Client: The target is a putative signal transducing protein from Alphaproteobacteria, possibly just one domain of it: MEELLRTNDVVALGYMSGLLDQAGILNMVADNQVSAIEGSIGAFPRRLMVAGDALAAARALLADAGMGEYLPELPD

The starting minibinder has 90 residues: NELEDELEEFLELGPKITVKIIKRLYDKYQQLMYEFYQEEEYYYNKKKKKKEKKKKLKRLRRELEEYERSLIKLLKKEIKFLKKKKKKKN

Computed backbone of the complex, before any changes:
């Protein structure tokens, strides 16, 4: 599993994870023990993780769905 | 209200897969809202009202409002994106 993006927006995270799920891209949200109702706000943004061989496809899918602003710039 | 207005517009414009995801997020919002209001009703039915419990209710209300604002923001953004995408295709 590799990191696709980080954000504090639990609604946006749920939406993006759902898009990946519908496309059949294995994903998980790290640090997801905090709920909006029960939650304490964590010190770190939550991480959306994908299978390493799906990183490029996940980025393309999210960008095409209007979620490009959440995507980090690629290294190198 | 504003959330339901935006939701209705998105349901008419969005692809079926995004509509399904948005409906799930809205259902979660409604579930959290019902849980909050049940806790609030229980608190106000007690003769002795604990300050710590009231403080928890205020925090939960703020968190619920933040979830609502984020969902409205997401819906507005996606509606705008879908309308712009359709214009480019035409």
């Amino acid at each position: 599993m590799e990191e696709l993006l980080r954000t504090n927006d639990v609604v946006a995270l749920g939406y993006m994870s759902g898009l990946l799920d519908q496309a059949g891209i294995l994903n998980m949200v790290a640090d997801n023990q905090v709920s909006a109702i029960e939650g304490s706000i964590g010190a770190f943004p939550r991480r959306l993780m994908v299978a390493g061989d799906a990183l490029a496809a996940a980025r393309a899918l999210l960008a095409d769905a209007g979620m490009g602003e959440y995507l980090p710039e690629l290294p190198d | 209200n504003e959330l339901e207005d935006e939701l209705e517009e998105f349901l008419e414009l969005g692809p079926k897969i995004t509509v399904k995801i948005i409906k799930r997020l809205y259902d979660k919002y409604q579930q959290l809202m019902y849980e909050f209001y049940q806790e609030e009703e229980y608190y106000y039915n007690k003769k002795k009202k604990k300050k710590e419990k009231k403080k928890k209710l205020k925090r939960l209300r703020r968190e619920l409002e933040e979830y609502e604002r984020s969902l409205i923001k997401l819906l507005k953004k996606e509606i705008k994106f879908l309308k712009k995408k359709k214009k480019k295709k035409n």

Where do they meet?

Consultant: Binder helices 2 and 3 cover a mostly helical patch around target Val11 and Tyr15, with Asp9, Gln22, Ile37 and the stretch from Ala65 to Glu69 nearby. Every structure and binding outcome here is computed, with no measurement behind it.

Client: What does the first step, E63A, Y67F and K77I in helix 3, do?

Consultant: It is predicted to improve binding and becomes the current lead. Lys77 had a salt bridge to target Glu69 and a hydrogen bond to the Gly66 backbone; Ile77 instead rests against Glu69 and Tyr70. Phe67 still covers target Val11, and position 63 remains marginal. Nonpolar packing may be worth more here than exposed polar bonds, though no mutation is tested alone.

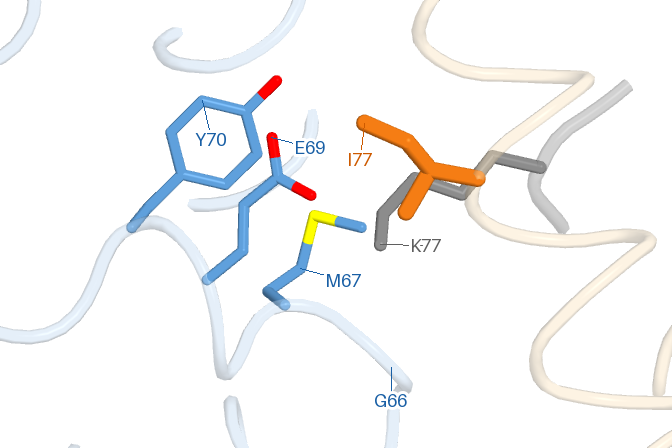
K77I beside target Gly66, Met67, Glu69 and Tyr70, with the old side chain gray, the new one orange and target residues blue. Only one of the repeated predictions is pictured each time, with dashes for its possible hydrogen bonds; the discussion ignores those that don't recur across predictions.

Client: And K20S and L25I in helix 2, with E66Y in helix 3?

Consultant: Predicted affinity is lower, so the lead stays. Tyr66 gains packing on target Ile41 and Ile25 retains Tyr15, but Ser20 loses a faint touch on Gln22, and binder Ile77 slips off target Glu69. These small shifts don't clearly explain the decline.

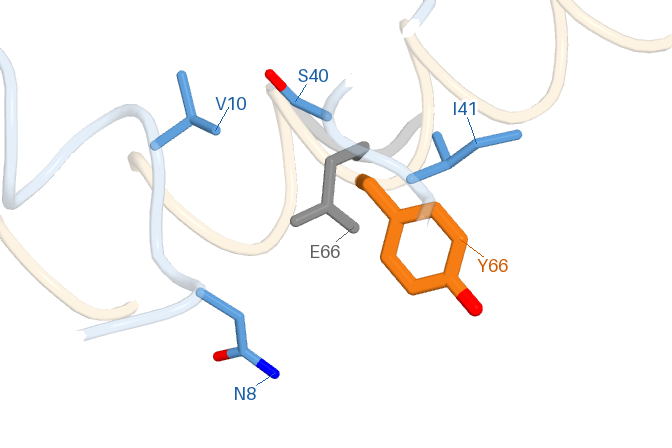
E66Y near target Asn8, Val10, Ser40 and Ile41.

Client: What about S70N, K73P and I77M?

Consultant: They are predicted to diminish binding sharply, leaving no reliable pose. In the lead, Ser70 hydrogen-bonds to target Asp9, and Ile77 lies against Glu69 and Tyr70. Proline is a natural suspect, since it lacks the backbone hydrogen needed to continue helix 3.

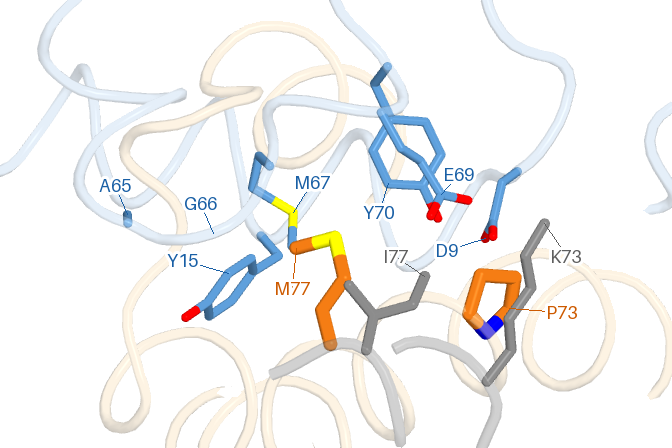
I77M and K73P laid onto the lead's pose, near target Asp9, Glu69 and Tyr70.

Client: Suppose we make K73N, F81W and K85L, further along that helix?

Consultant: Predicted binding is essentially unchanged, and the lead stands. Trp81 covers target Asp64, Ala65 and Gly66 as phenylalanine does, adding a hydrogen bond to the Asp64 backbone. Asn73 and Leu85 give up only glancing contacts. A larger ring seems to fit at 81.

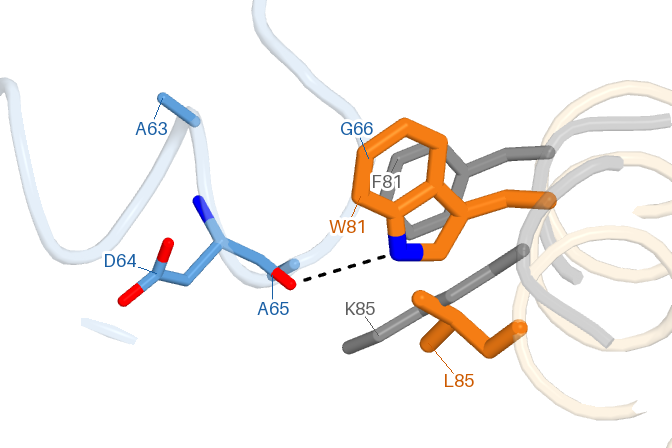
F81W and K85L beside target Ala63 through Gly66.

Client: How do R62G, F67Y and K73R fare?

Consultant: Predicted affinity again holds level, so they aren't kept. Arg73 forms a salt bridge with target Asp9 and a hydrogen bond with Tyr70, either ring at 67 covers Val11, and position 62 has no lasting contact. The new bonds may be worth little, or helix-loosening glycine may offset them.

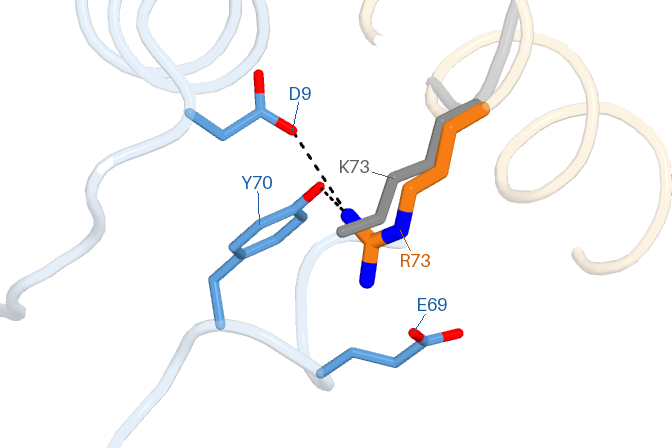
K73R with target Asp9, Glu69 and Tyr70.

Client: Next, I77A, E78L and F81L?

Consultant: This step is predicted to impair binding. Ala77 no longer reaches target Glu69 or Tyr70, Leu78 keeps Tyr15 but loses Met67, and Leu81 only skims Asp64 through Gly66. Thinner coverage along this part of helix 3 is the likely cost.

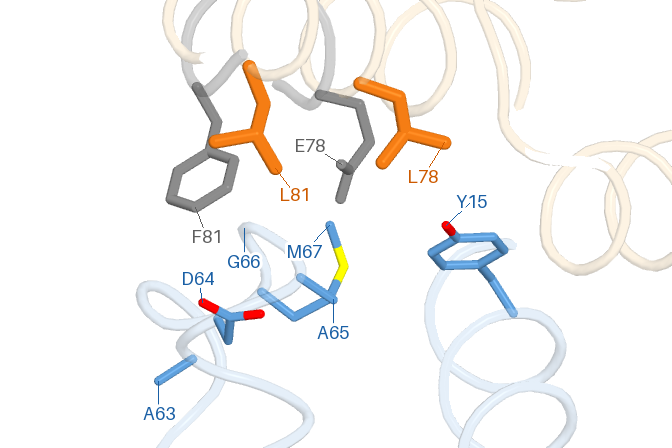
E78L and F81L near target Tyr15 and Ala63 through Met67.

Client: What happens with I21L, I22A and L25F in helix 2?

Consultant: Predicted affinity is much lower. Leu21 preserves the contacts with target Tyr15, Gly18 and Leu19, and Phe25 adds Val11 and Gly14, but Ala22 scarcely reaches Tyr15. The snug fit around that ring may matter more than extra contacts.

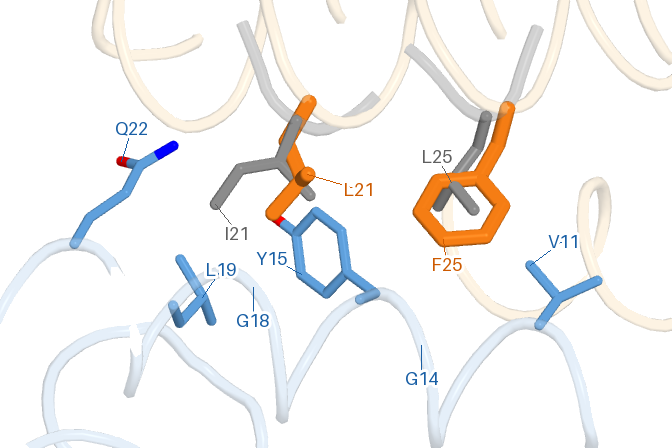
I21L and L25F near target Val11, Gly14, Tyr15, Gly18 and Leu19.

Client: And R59K, L71T and E78S in helix 3?

Consultant: Together they are predicted to impair binding severely. Lys59 loses arginine's salt bridge to target Glu38, Thr71 draws back from Val11, and Ser78 only brushes Tyr15 and Met67. All three are shorter, so lost reach is a plausible cause.

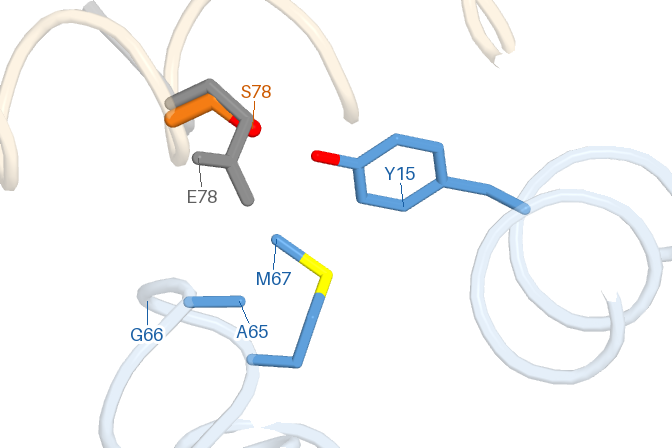
E78S near target Tyr15 and Met67.

Client: What of K20A, F67H and E78D?

Consultant: Predicted affinity falls steeply. Ala20 loses a marginal contact with target Gln22, and His67 still meets Val11, though with a more polar ring. Asp78 hydrogen-bonds to target Tyr15 but misses Met67, suggesting that glutamate offers useful length as well as charge.

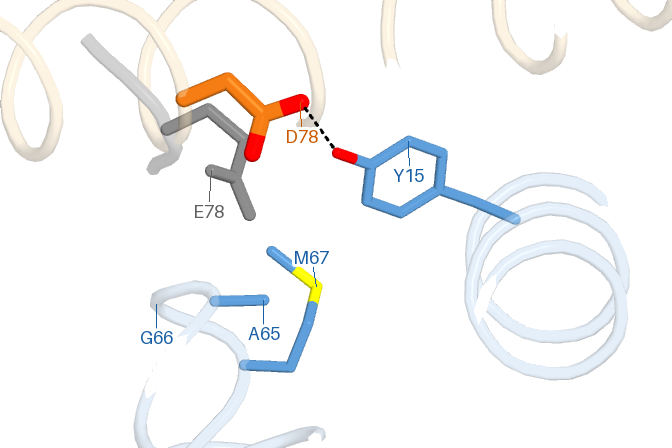
E78D beside target Tyr15 and Met67.

Client: How about I21V, L71Y and K73F?

Consultant: They are predicted to diminish binding greatly, and the binder can't be placed with confidence. In the lead, Ile21 fits against target Tyr15, Gly18 and Leu19, and Leu71 against Val11. Valine might leave a gap and tyrosine might crowd, while Phe73 removes a positive charge near target Asp9.

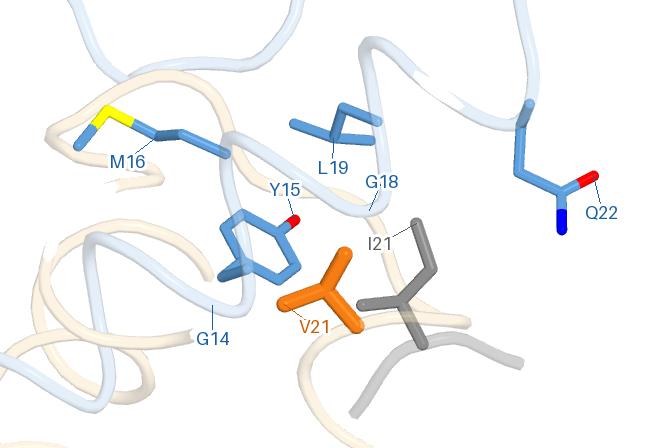
I21V laid onto the lead's pose, near target Tyr15, Gly18 and Leu19.

Client: Then K20R, E66V and F81V?

Consultant: Predicted affinity is far lower, again without a trustworthy pose. The lead's Lys20 and Glu66 only graze the target, whereas Phe81 spans target Asp64 through Gly66. Losing that ring may be the main harm, and valines also suit helices poorly.

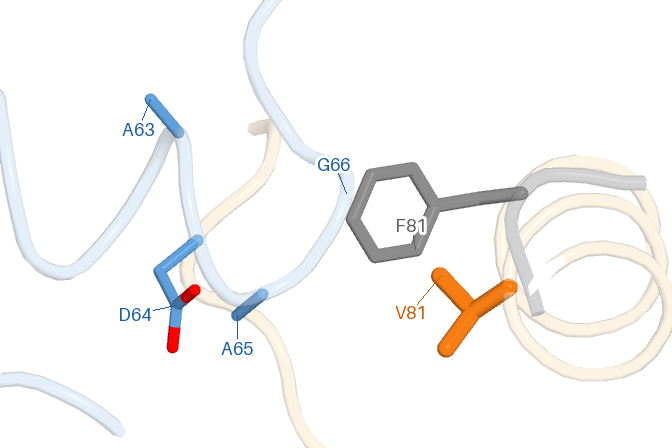
F81V laid onto the lead's pose, beside target Ala63 through Gly66.

Client: What do I17S, T18V and I21Y do in helix 2?

Consultant: They are predicted to impair binding heavily. Ser17 largely lets go of target Gln22, Val18 adds Leu19 to its Tyr15 contact, and Tyr21 trades Leu19 for Gln22. A bulky ring may sit badly where isoleucine nestles against target Gly18, but Ser17 could share the blame.

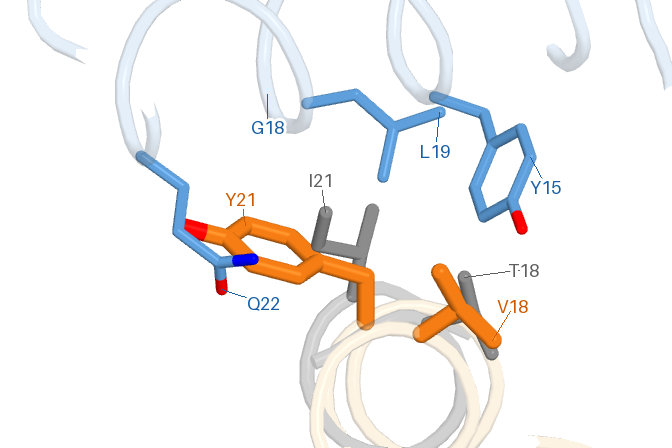
I21Y and T18V with target Tyr15, Gly18, Leu19 and Gln22.

Client: And T18Q, F67Y and F81L?

Consultant: Predicted affinity drops a long way, and no dependable pose emerges. Tyr67 appeared earlier in a neutral step, so suspicion falls on the other two. Gln18 puts a longer polar chain where threonine meets target Tyr15, and Leu81 removes the ring over Asp64 through Gly66.

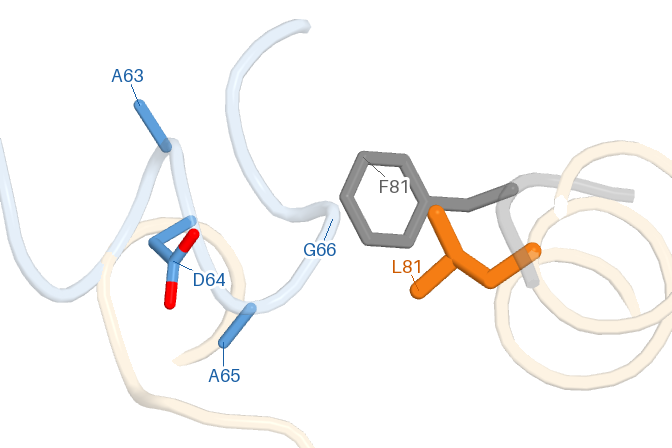
F81L laid onto the lead's pose, near target Ala63 through Gly66.

Client: What about K56R, S70Q and K85R, all in helix 3?

Consultant: This step is predicted to boost binding and becomes the current lead. Ser70 hydrogen-bonded to target Asp9; the longer Gln70 bonds to the backbone of Asn8, Val10 and Val11, while packing against Asp9 and Val11. Arg85 turns a fleeting contact with target Asp64 into a salt bridge and a backbone hydrogen bond, and Arg56 just brushes Glu38. Elsewhere, binder Leu32 meets target Ile37, and binder Glu78 regains a hydrogen bond to Tyr15. The new anchors at 70 and 85 probably help, though their shares can't be separated.

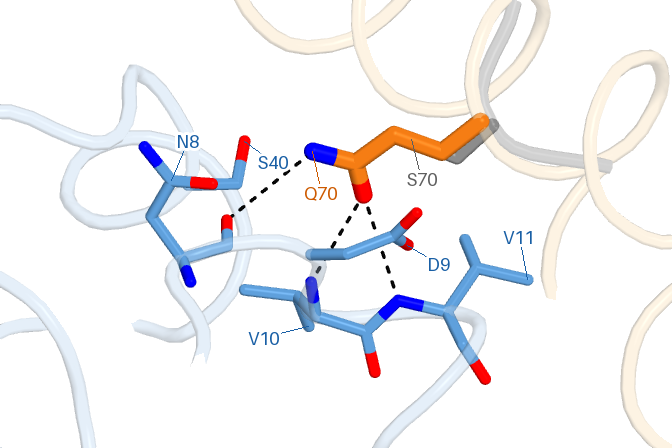
S70Q with target Asn8, Asp9, Val10 and Val11.

Client: From that lead, how do R56N, F67L and R85E fare?

Consultant: Predicted affinity is lower, and the lead stays. Glu85 loses both bonds to target Asp64, which its negative charge would tend to repel. Leu67 makes only light contact with target Val11, and Asn56 loses touch with Glu38.

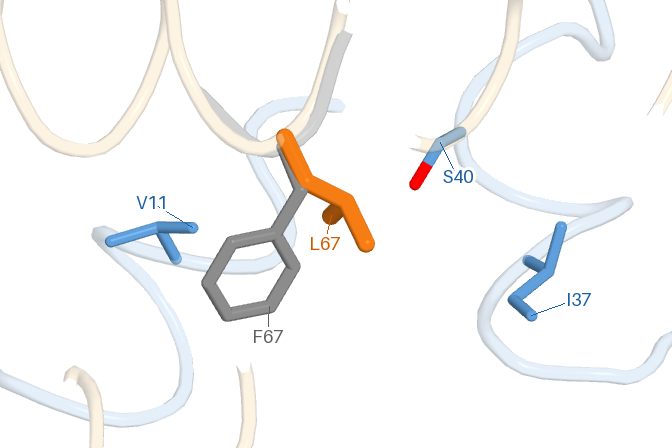
F67L near target Val11, Ile37 and Ser40.

Client: And N1S, at the binder's tip, with T18Q and E78L?

Consultant: They are predicted to diminish binding drastically, with the pose left uncertain. Asn1 has no stable target contact, but Thr18 and Glu78 both touch target Tyr15. Leucine can't supply glutamate's hydrogen bond, so disruption around that tyrosine is a reasonable guess.

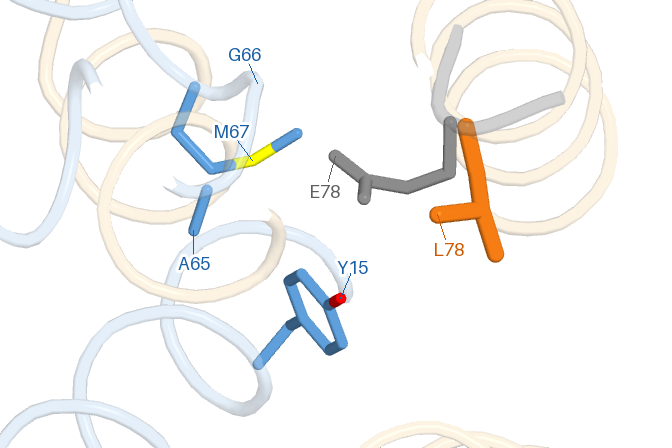
E78L laid onto the lead's pose, near target Tyr15 and Met67.

Client: What about Q70F, E78L and F81L?

Consultant: Predicted affinity is very much lower, with no convincing pose. Phenylalanine can't make Gln70's bonds to the target backbone around Asn8 and Val10. The two leucines also give up the hydrogen bond to target Tyr15 and the ring over Ala65, so several anchors probably fail together.

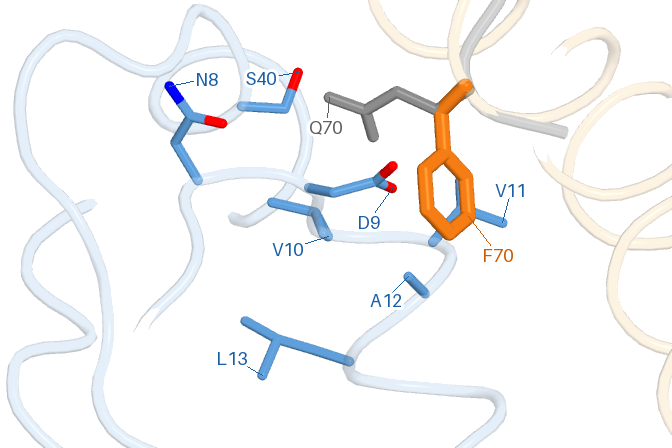
Q70F laid onto the lead's pose, near target Asn8 through Leu13.

Client: Which design comes out best?

Consultant: The one carrying E63A, Y67F and K77I, followed by K56R, S70Q and K85R. Its predicted affinity is higher than the start's, and its interface is modelled with confidence: NELEDELEEFLELGPKITVKIIKRLYDKYQQLMYEFYQEEEYYYNKKKKKKEKKKRLKRLRRALEEFERQLIKLLKIEIKFLKKRKKKKN

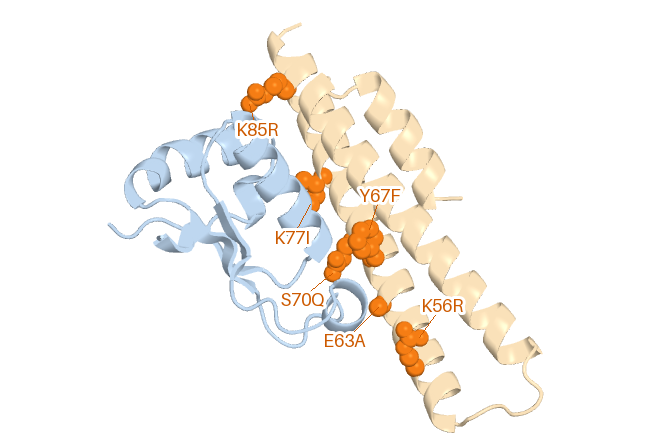
The final complex, with the target pale blue, the binder pale orange and side chains that differ from the start as orange spheres.

Client: So what does this target want from a binder?

Consultant: Since the mutations come in groups, single-position preferences are inferences. The predictions favor a close fit around target Tyr15, from binder Thr18, Ile21, Ile22, Leu25 and Leu74, with Glu78 long enough to hydrogen-bond to it and also reach target Met67. Target Val11 suits phenylalanine or tyrosine at binder 67 and leucine at 71. They also favor isoleucine at 77 against target Glu69 and Tyr70, and a large aromatic at 81 over Asp64 through Gly66.

At the edges, the favored anchors are Gln70 for the target backbone near Asn8 and Arg85 for target Asp64, while binder position 73 appears to accept lysine, arginine or asparagine. The predictions argue against proline within helix 3, negative charge at 85, shrinking 22, 77 or 81, and replacing Thr18, Ile21, Leu71 or Glu78, even when the substitute appears to add contacts.